The target was a membrane protein from Alphaproteobacteria.

Target sequence: MKKNLTRTVSLFLSAAVLAGCTNFPKAFDHSGNPFTQPFNYEEAQALQTDAATFKGALVKEYQALATKEGVEWADWFDSDFFARKAIKVAASENGLPPEDPALWRFSKQEQAQFTDGYNALNAALETSRSSLPVLSAKAQASFDCWVEEQEEGWQHDEIAKCKDQFAEALNRLTGAQEKLTQQPAPKMELDLAKLYTVFFDFDSAVITPVGQQVLQALVQDWGAQAVNYALIGHTDRAGSQAYNKSLSERRAQSVKTFISELGLPGDKISTTGMGESAPAVATQDGVREAKNRRVVIEVQQ

Starting binder sequence: MRELLEELGLYDLTEEEFAEEAKEFAEYLEENPDIPPSLVKAILVLFKDSMVVNKFSEEFKREYMQVLSDIYFDHKERYRRAR

The two are predicted to dock like this:
């Protein structure tokens, strides 16, 4: 008796509601030891690399992620993702870039958060691939893990683990770069759970509907806690430096007014305008860039 | 788990019947690119469990574990492009 695939999918949707959602894929996988490993996993684990190079260290990180997902979590689909990446990196000339979140399907808030992480990672990697190859590989692999886990969207513990590993690896990378150069890095410790970004239209300090949702989430996440908030306004490079300094200050003040009206204590909120001097995306002078028209909010404990 | 596989038509299959069900699911996904990847993965886990419960040969299970993974990642590509 042959069953219709549409009926199979429909019955599965009904069963998934009954089984609960938080551990959905793992609730149905009781085989802790796979009977057969995917072909890519076997090929990936057989790769021979020089772990002292960035390329080779990156292969090792993806091999470790493939093993962890398959062996520890019994998730051979996520294991195959990292196995494929290990193979592709090994075949590349110099390694591969981090996963570009713009090529993934995320909400606007998720896109903003990943873009900030992606840009911070790439800025650190610009010099560190050669000087700190092992830490660089760990930071990149952890970022890719975070991007991959977020697309599934409901396994909060796994998402948080990759996100925290990325934040830790990036902080270690920045700290090691400071020691290597014997020059104090700008004081920036990234904890991505404590960073929020609001974007603005050209020549505007008016908070968009999406920006309002981000700020409502900020207040929901932190409003009951004794923390401080540092608001840093930015512009693109269209317009004079003096005008953009003033505009960035107005943007930061608009955000402060909005979150104060939501109940955050005004005496715990500081504002700074950077004008065009600290872009998220480097551009030539006079260039409009939506990703640079922003206020970055750091929650400070 | 056996009862869920019976309800879904994934229990008491031959290897050839299973391969046809996997092919039909892949074709269904090609026509439905907006299905969330998490739901697709959960269904593919049931296909994986079906191979164990039906006691398929180790060679077939090895081959089809990779086939199921290819189906999953092909769907993720379509999902991203369908936004």
């Amino acid at each position: 008796m042959k069953k219709n695939l549409t009926r199979t999918v429909s019955l599965f949707l009904s069963a998934a509601v009954l089984a609960g959602c938080t551990n959905f894929p793992k609730a149905f996988d009781h085989s802790g030891n796979p009977f057969t490993q995917p072909f890519n996993y076997e090929e990936a684990q057989a790769l021979q690399t020089d772990a002292a190079t960035f390329k080779g260290a990156l292969v090792k990180e993806y091999q470790a992620l493939a093993t962890k997902e398959g062996v520890e979590w019994a998730d051979w689909f996520d294991s195959d993702f990292f196995a494929r990446k290990a193979i592709k990196v090994a075949a590349s000339e110099n390694g591969l870039p981090p996963e570009d979140p713009a090529l993934w399907r995320f909400s606007k808030q998720e896109q903003a958060q990943f873009t900030d992480g992606y840009n911070a990672l790439n800025a650190a990697l610009e010099t560190s691939r050669s000087s700190l190859p092992v830490l660089s590989a760990k930071a990149q692999a952890s970022f890719d893990c975070w991007v991959e886990e977020q697309e599934e969207g409901w396994q909060h513990d796994e998402i948080a683990k990759c996100k925290d590993q990325f934040a830790e690896a990036l902080n270690r990378l920045t700290g090691a770069q400071e020691k290597l150069t014997q020059q104090p890095a700008p004081k920036m410790e990234l904890d991505l759970a404590k960073l929020y970004t609001v974007f603005f239209d050209f020549d505007s300090a008016v908070i968009t509907p999406v920006g309002q949702q981000v700020l409502q989430a900020l207040v929901q996440d932190w409003g009951a806690q004794a923390v401080n908030y540092a608001l840093i306004g930015h512009t693109d490079r269209a317009g004079s430096q003096a005008y953009n300094k003033s505009l960035s200050e107005r943007r930061a003040q608009s955000v402060k007014t909005f979150i104060s009206e939501l109940g955050l204590p005004g005496d715990k909120i500081s504002t700074t305008g950077m004008g065009e001097s600290a872009p998220a995306v480097a551009t030539q002078d006079g260039v409009r860039e939506a990703k640079n028209r922003r206020v970055v909010i750091e929650v400070q404990q | 788990m056996r009862e869920l596989l019976e309800e879904l038509g994934l229990y008491d299959l031959t290897e050839e019947e299973f391969a046809e069900e996997a092919k039909e699911f892949a074709e269904y996904l090609e026509e439905n690119p907006d299905i969330p990847p998490s739901l697709v993965k959960a269904i593919l886990v049931l296909f994986k469990d079906s191979m164990v419960v039906n006691k398929f040969s180790e060679e077939f299970k090895r081959e089809y574990m990779q086939v199921l993974s290819d189906i999953y990642f092909d769907h993720k590509e379509r999902y991203r492009r369908a936004r």

All structures and binding effects described here were computed, and none was measured experimentally.

## Variant 1: L8V/D34Y

Under L8V/D34Y, predicted affinity for the target went down. Binder Leu8 had rested against target Thr8 and Phe12, whereas the shorter valine only grazed Ser10. Tyr34, lacking aspartate's charge, gave up the salt bridge to target Arg105. The pose shifted, and either loss could have contributed. The starting design remained the parent.

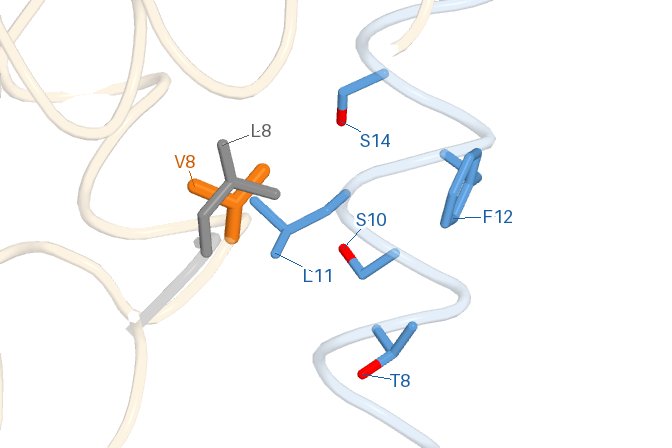
L8V near target Thr8, Ser10 and Phe12, with the old side chain gray, the new one orange and target residues blue. In every panel, a dashed line is a polar contact in that particular model; the text counts only contacts that most of the models share.

## Variant 2: E24H/K41F/R83Q

Predicted engagement of the target by the E24H/K41F/R83Q variant waned sharply. No reliable pose emerged, leaving only the parent's contacts as evidence. Binder Glu24 and Arg83 had respectively brushed target Leu5 and hydrogen-bonded to the backbone of Ala102 and Trp104. Binder Lys41 had formed salt bridges with target Asp75, Asp78 and Glu152, an acidic cluster that phenylalanine could not compensate.

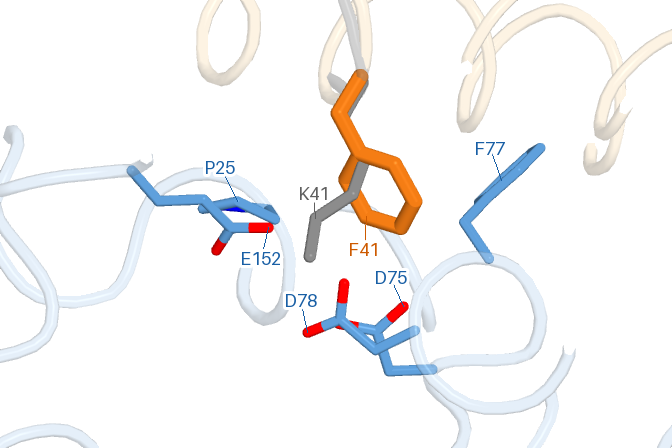
K41F laid onto the parent's pose, near target Asp75, Phe77, Asp78 and Glu152.

## Variant 3: E7K/K61I/K76R

Once E7K/K61I/K76R was introduced, the modelled interaction strengthened. Binder Arg76 kept lysine's salt bridges to target Glu148 and Glu151, added one to Glu152 and hydrogen-bonded to the Glu148 backbone. Arginine's broad guanidinium group can serve several acceptors at once, making it the likeliest contributor, although the pose also shifted. Binder positions 7 and 61 made at most glancing contact. This variant became the parent.

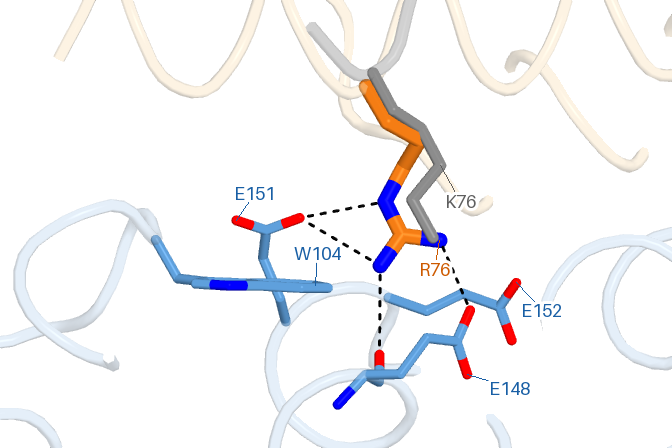
K76R beside target Glu148, Glu151 and Glu152.

## Variant 4: K23E/F73Q

When K23E/F73Q was tried, binding rose, according to the model. Binder Phe73 had lain against target Phe77, Phe81 and Arg84. Glutamine retained the Phe81 and Arg84 contacts and hydrogen-bonded to the Phe77 backbone, suggesting that an amide suited this partly polar surface. Binder position 23 had no stable contact before or after. The pose shifted again, and both substitutions were carried forward.

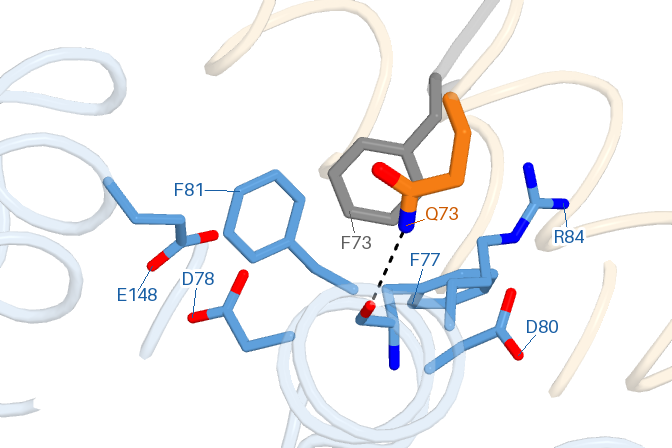
F73Q near target Phe77, Phe81 and Arg84.

## Variant 5: E24N/K41F/R76F

Under E24N/K41F/R76F, computed affinity fell steeply. The binder adopted a different pose, with Phe41 against target Phe77 and Asp80, and Phe76 against Pro38. The salt bridges from both positions were gone, and a new hydrogen bond from binder Asn24 to target Asn4 evidently did not make up for them. The acidic patch appeared to need positive partners.

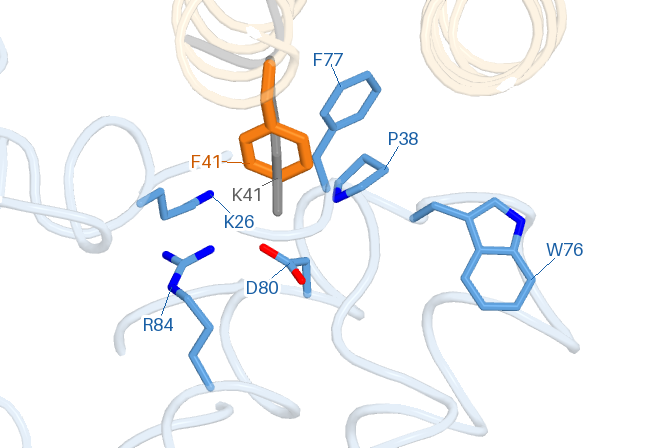
K41F with the parent laid onto the new pose, near target Phe77 and Asp80.

## Variant 6: Y28I/D34E/P37Y

Modelled engagement by the Y28I/D34E/P37Y variant declined greatly. Binder Ile28 kept only a trace of tyrosine's contact with target Ser10, while Tyr37 met Glu151 as proline had. Glu34 lost the salt bridge to target Arg105 despite retaining its charge, hinting that side-chain length mattered in this binder loop. These contacts did not fully explain so large a decline.

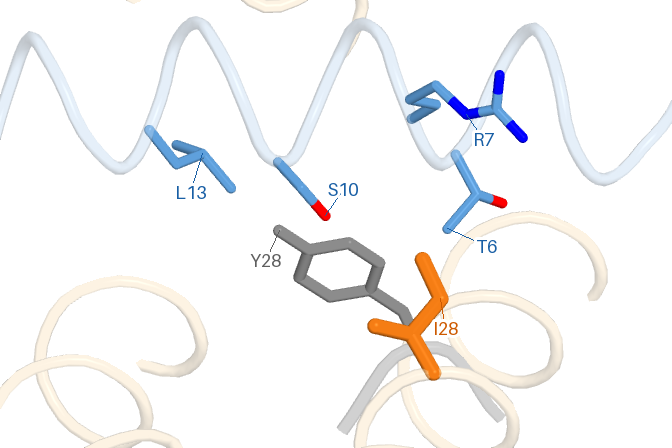
Y28I near target Ser10 and Leu13.

## Variant 7: L8G/V45I/Y64N

With L8G/V45I/Y64N in place, the predicted interaction grew stronger. Binder Val45 had contacted target Phe77; isoleucine, larger by one carbon, also reached Phe24, Pro25 and Phe28, plausibly filling this hydrophobic site better. Binder position 8 touched the target only lightly before and after, and position 64 made no lasting contact. Elsewhere, binder Leu4 gained contact with target Ser14, and Phe25 with Phe12. The substitutions, whose effects could not be separated, all entered the parent.

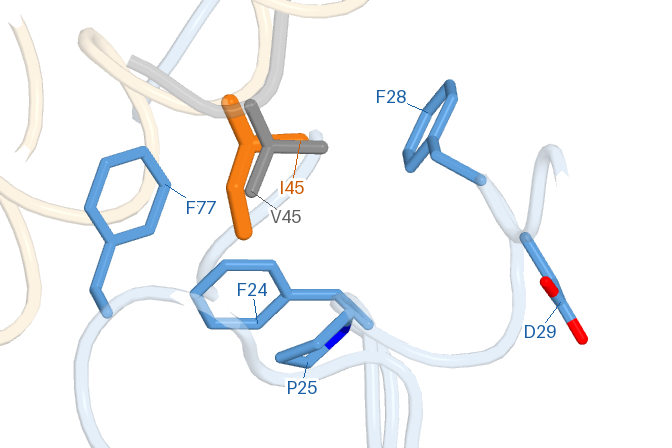
V45I among target Phe24, Pro25, Phe28 and Phe77.

## Variant 8: E24G/D70E/Y79R

Trying E24G/D70E/Y79R lowered binding in the model. Binder Tyr79 had lain against target Arg105 and Glu151, with a backbone hydrogen bond to the former. Arginine gained a salt bridge to Glu151 but lost that hydrogen bond and brought its positive charge close to Arg105. Binder Glu70 lost aspartate's salt bridge to target Arg84, while Gly24 stayed peripheral and may have destabilized helix 2.

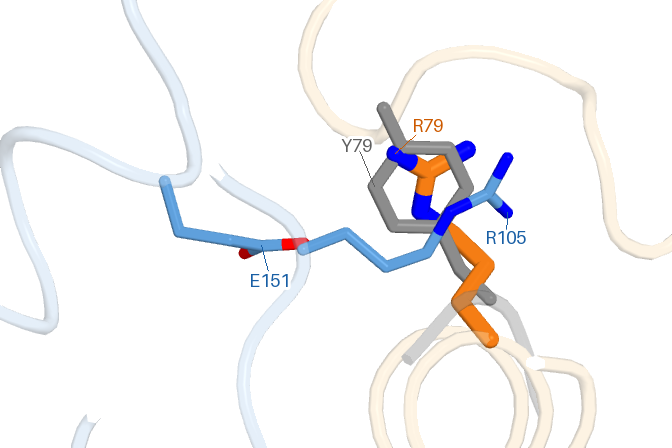
Y79R beside target Arg105 and Glu151.

## Variant 9: M1F/I43F/R80V

Under M1F/I43F/R80V, expected affinity dropped substantially. The binder could not be placed with confidence. In the parent, Met1 had touched target Phe28, Ile43 had nestled among Leu11, Phe12 and Ala15, and Arg80 had lain on Trp104 while pairing with Glu151. Valine could not supply that charge, and a phenyl ring at position 43 may have fitted poorly.

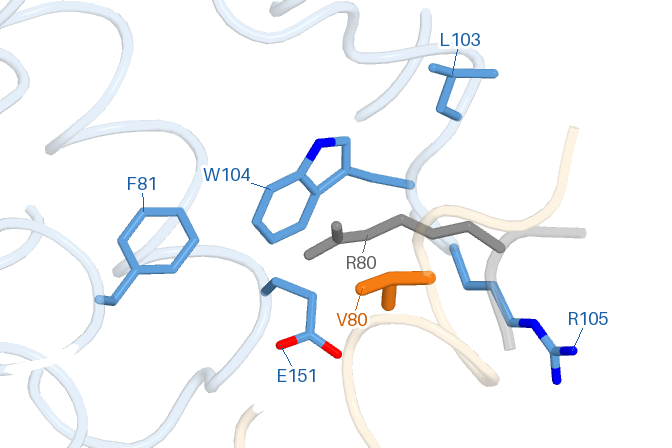
R80V near target Trp104 and Glu151.

## Variant 10: Y28V/S38N/R62Q

Predicted engagement by the Y28V/S38N/R62Q variant persisted essentially unchanged. Binder Val28 lost most of tyrosine's contact with target Thr8 and Phe12, while Asn38 stayed against Trp154 and added a hydrogen bond to the Glu152 backbone. Binder Gln62 remained against target Phe35 and Phe39, exchanging arginine's salt bridge with Glu42 for a hydrogen bond. Gains and losses may have cancelled, and the parent was retained.

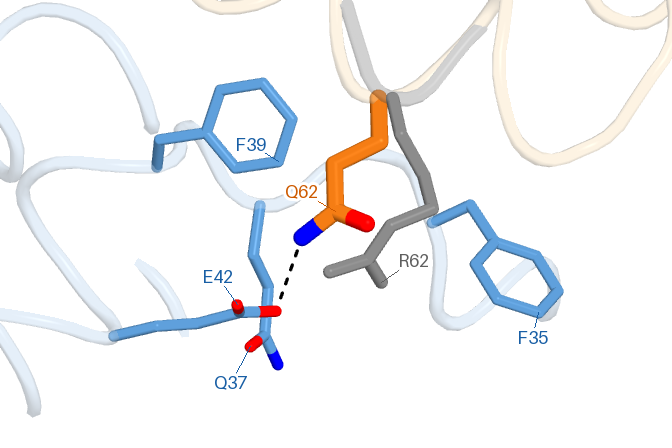
R62Q near target Phe35, Phe39 and Glu42.

## Variant 11: A42F/S69K/Y79D

Once A42F/S69K/Y79D was introduced, the computed interaction weakened severely. No dependable pose was obtained. Binder Ala42 had sat against target Ala15 and Phe24, and Ser69 against Phe77 with a hydrogen bond to Asp80, so larger residues probably crowded these sites. Binder Asp79 might also have been repelled by target Glu151.

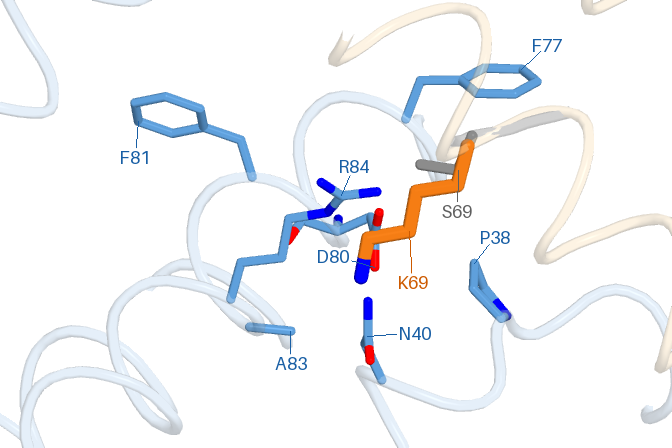
S69K laid onto the parent's pose, near target Phe77 and Asp80.

## Variant 12: I43M/I61Q/R80E

When I43M/I61Q/R80E was tested, modelled binding dropped markedly. The pose was again uncertain. Binder Glu80 would have faced target Glu151 with a like charge, Gln61 replaced a hydrophobic contact with Phe35 and Thr36, and Met43 lacked isoleucine's branched shape. Because binder positions 43 and 80 had also changed together in variant 9, their roles remained entangled.

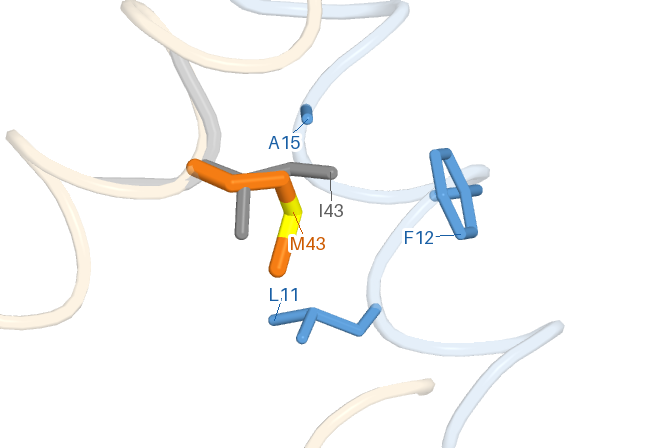
I43M laid onto the parent's pose, near target Leu11, Phe12 and Ala15.

## Variant 13: L4M/L46A/R76K

Under L4M/L46A/R76K, predicted affinity decreased. Binder Met4 kept only the Leu18 contact of leucine's hold on target Ser14, Val17 and Leu18, and Ala46 no longer reached Ser14, Ala15 or Leu18. Binder Lys76 still paired with target Glu148 and Glu151, but not with Asp78 or Glu152. This agreed with a preference for arginine, though the lost hydrophobic contacts could also have explained the result.

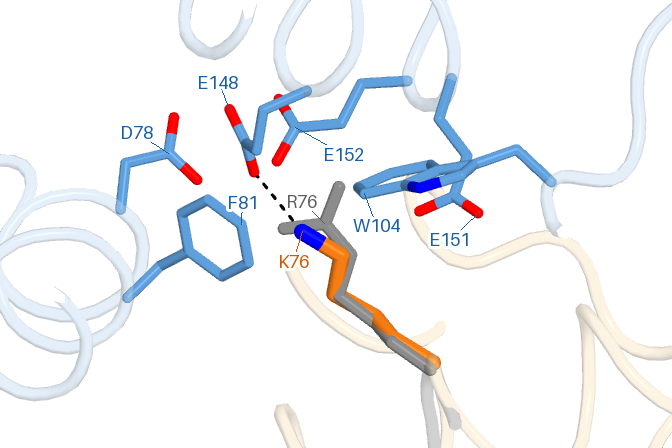
R76K near target Asp78, Glu148, Glu151 and Glu152.

## Variant 14: G8E/E24D/K41L

Computed engagement by the G8E/E24D/K41L variant fell away sharply. In a different pose, binder Glu8 hydrogen-bonded to target Ser10 and Ser14, and Asp24 made no consistent contact. Binder Leu41 kept target Phe77 but lost all of lysine's salt bridges. Every replacement of Lys41 thus far had accompanied a large predicted loss. Position 24 had changed each time too, but its marginal contacts made the lysine the likelier cause.

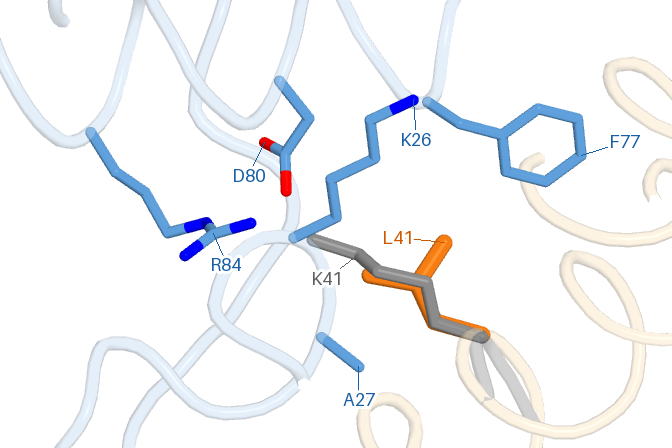
K41L with the parent laid onto the new pose, near target Phe77 and Asp80.

## Variant 15: L39K/Q73K

With L39K/Q73K introduced, the modelled interaction weakened. Binder Leu39 had covered target Phe12 and Ala15, whereas lysine, poorly suited to a nonpolar surface, only skimmed Ala15. Binder Lys73 lost the hydrogen bond to the target's Phe77 backbone and placed a positive charge beside Arg84. Both changes were plausible liabilities.

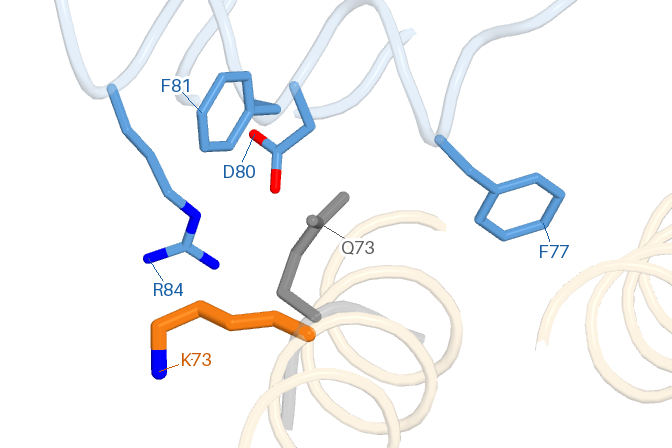
Q73K near target Phe77, Phe81 and Arg84.

## Variant 16: Y28F/A42K/Q73E

Testing Y28F/A42K/Q73E reduced binding, by the model's estimate. Binder Phe28 preserved the contacts with target Thr8 and Phe12, but Lys42 left alanine's site for Leu18, Ala19 and Trp154. Binder Glu73 stayed against target Phe81 and Arg84, yet lost the hydrogen bond to Phe77, presumably because a carboxylate cannot donate one as an amide does.

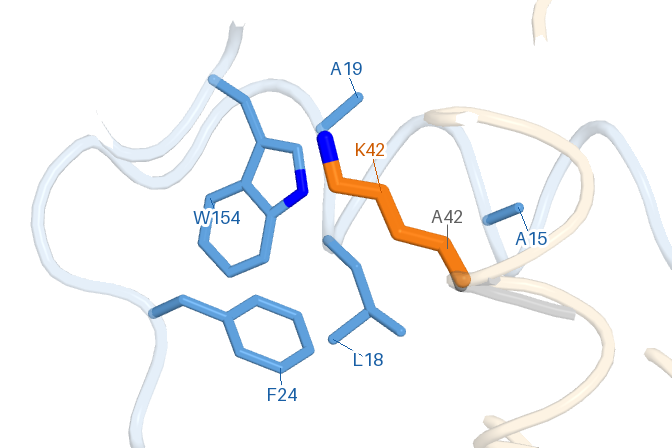
A42K near target Ala15, Leu18, Phe24 and Trp154.

## The resulting design

Variant 7 was the best design overall, carrying E7K/L8G/K23E/V45I/K61I/Y64N/F73Q/K76R. It was predicted to bind far better than the starting design, through a confidently modelled interface.

Final binder sequence: MRELLEKGGLYDLTEEEFAEEAEEFAEYLEENPDIPPSLVKAILILFKDSMVVNKFSEEFIRENMQVLSDIYQDHRERYRRAR

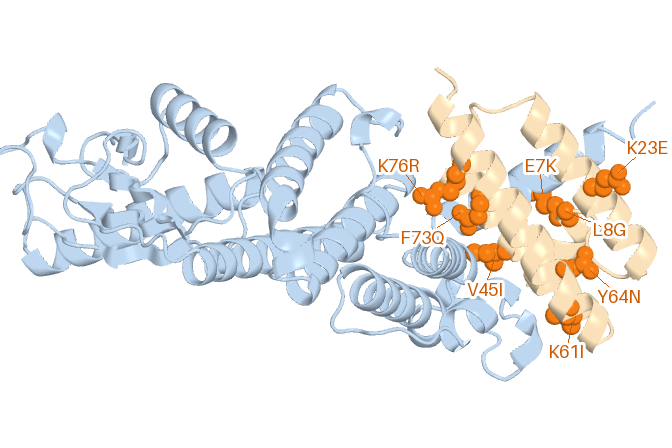
The final complex, with the target pale blue, the binder pale orange and side chains differing from the start as orange spheres.

## What the predictions favored

Although no substitution was tested alone, the predictions favored positive charge against the target's acidic patch of Asp75, Asp78, Glu148, Glu151 and Glu152, supplied by binder Lys41, Arg76 and Arg80. Beside target Arg84 and Arg105, they favored short acids at binder positions 70 and 34, and neutral hydrogen-bonding residues at Gln73 and Tyr79.

The target's nonpolar surface, from Leu11 to Phe28 together with Phe77, was best matched by branched aliphatic residues at binder Leu4, Leu39, Ile43, Ile45 and Leu46, and by small ones at Ala42 and Ser69. The predictions argued against removing the binder's positive charges at the acidic patch, placing like charges together, enlarging those small residues, or putting lysine on the hydrophobic face.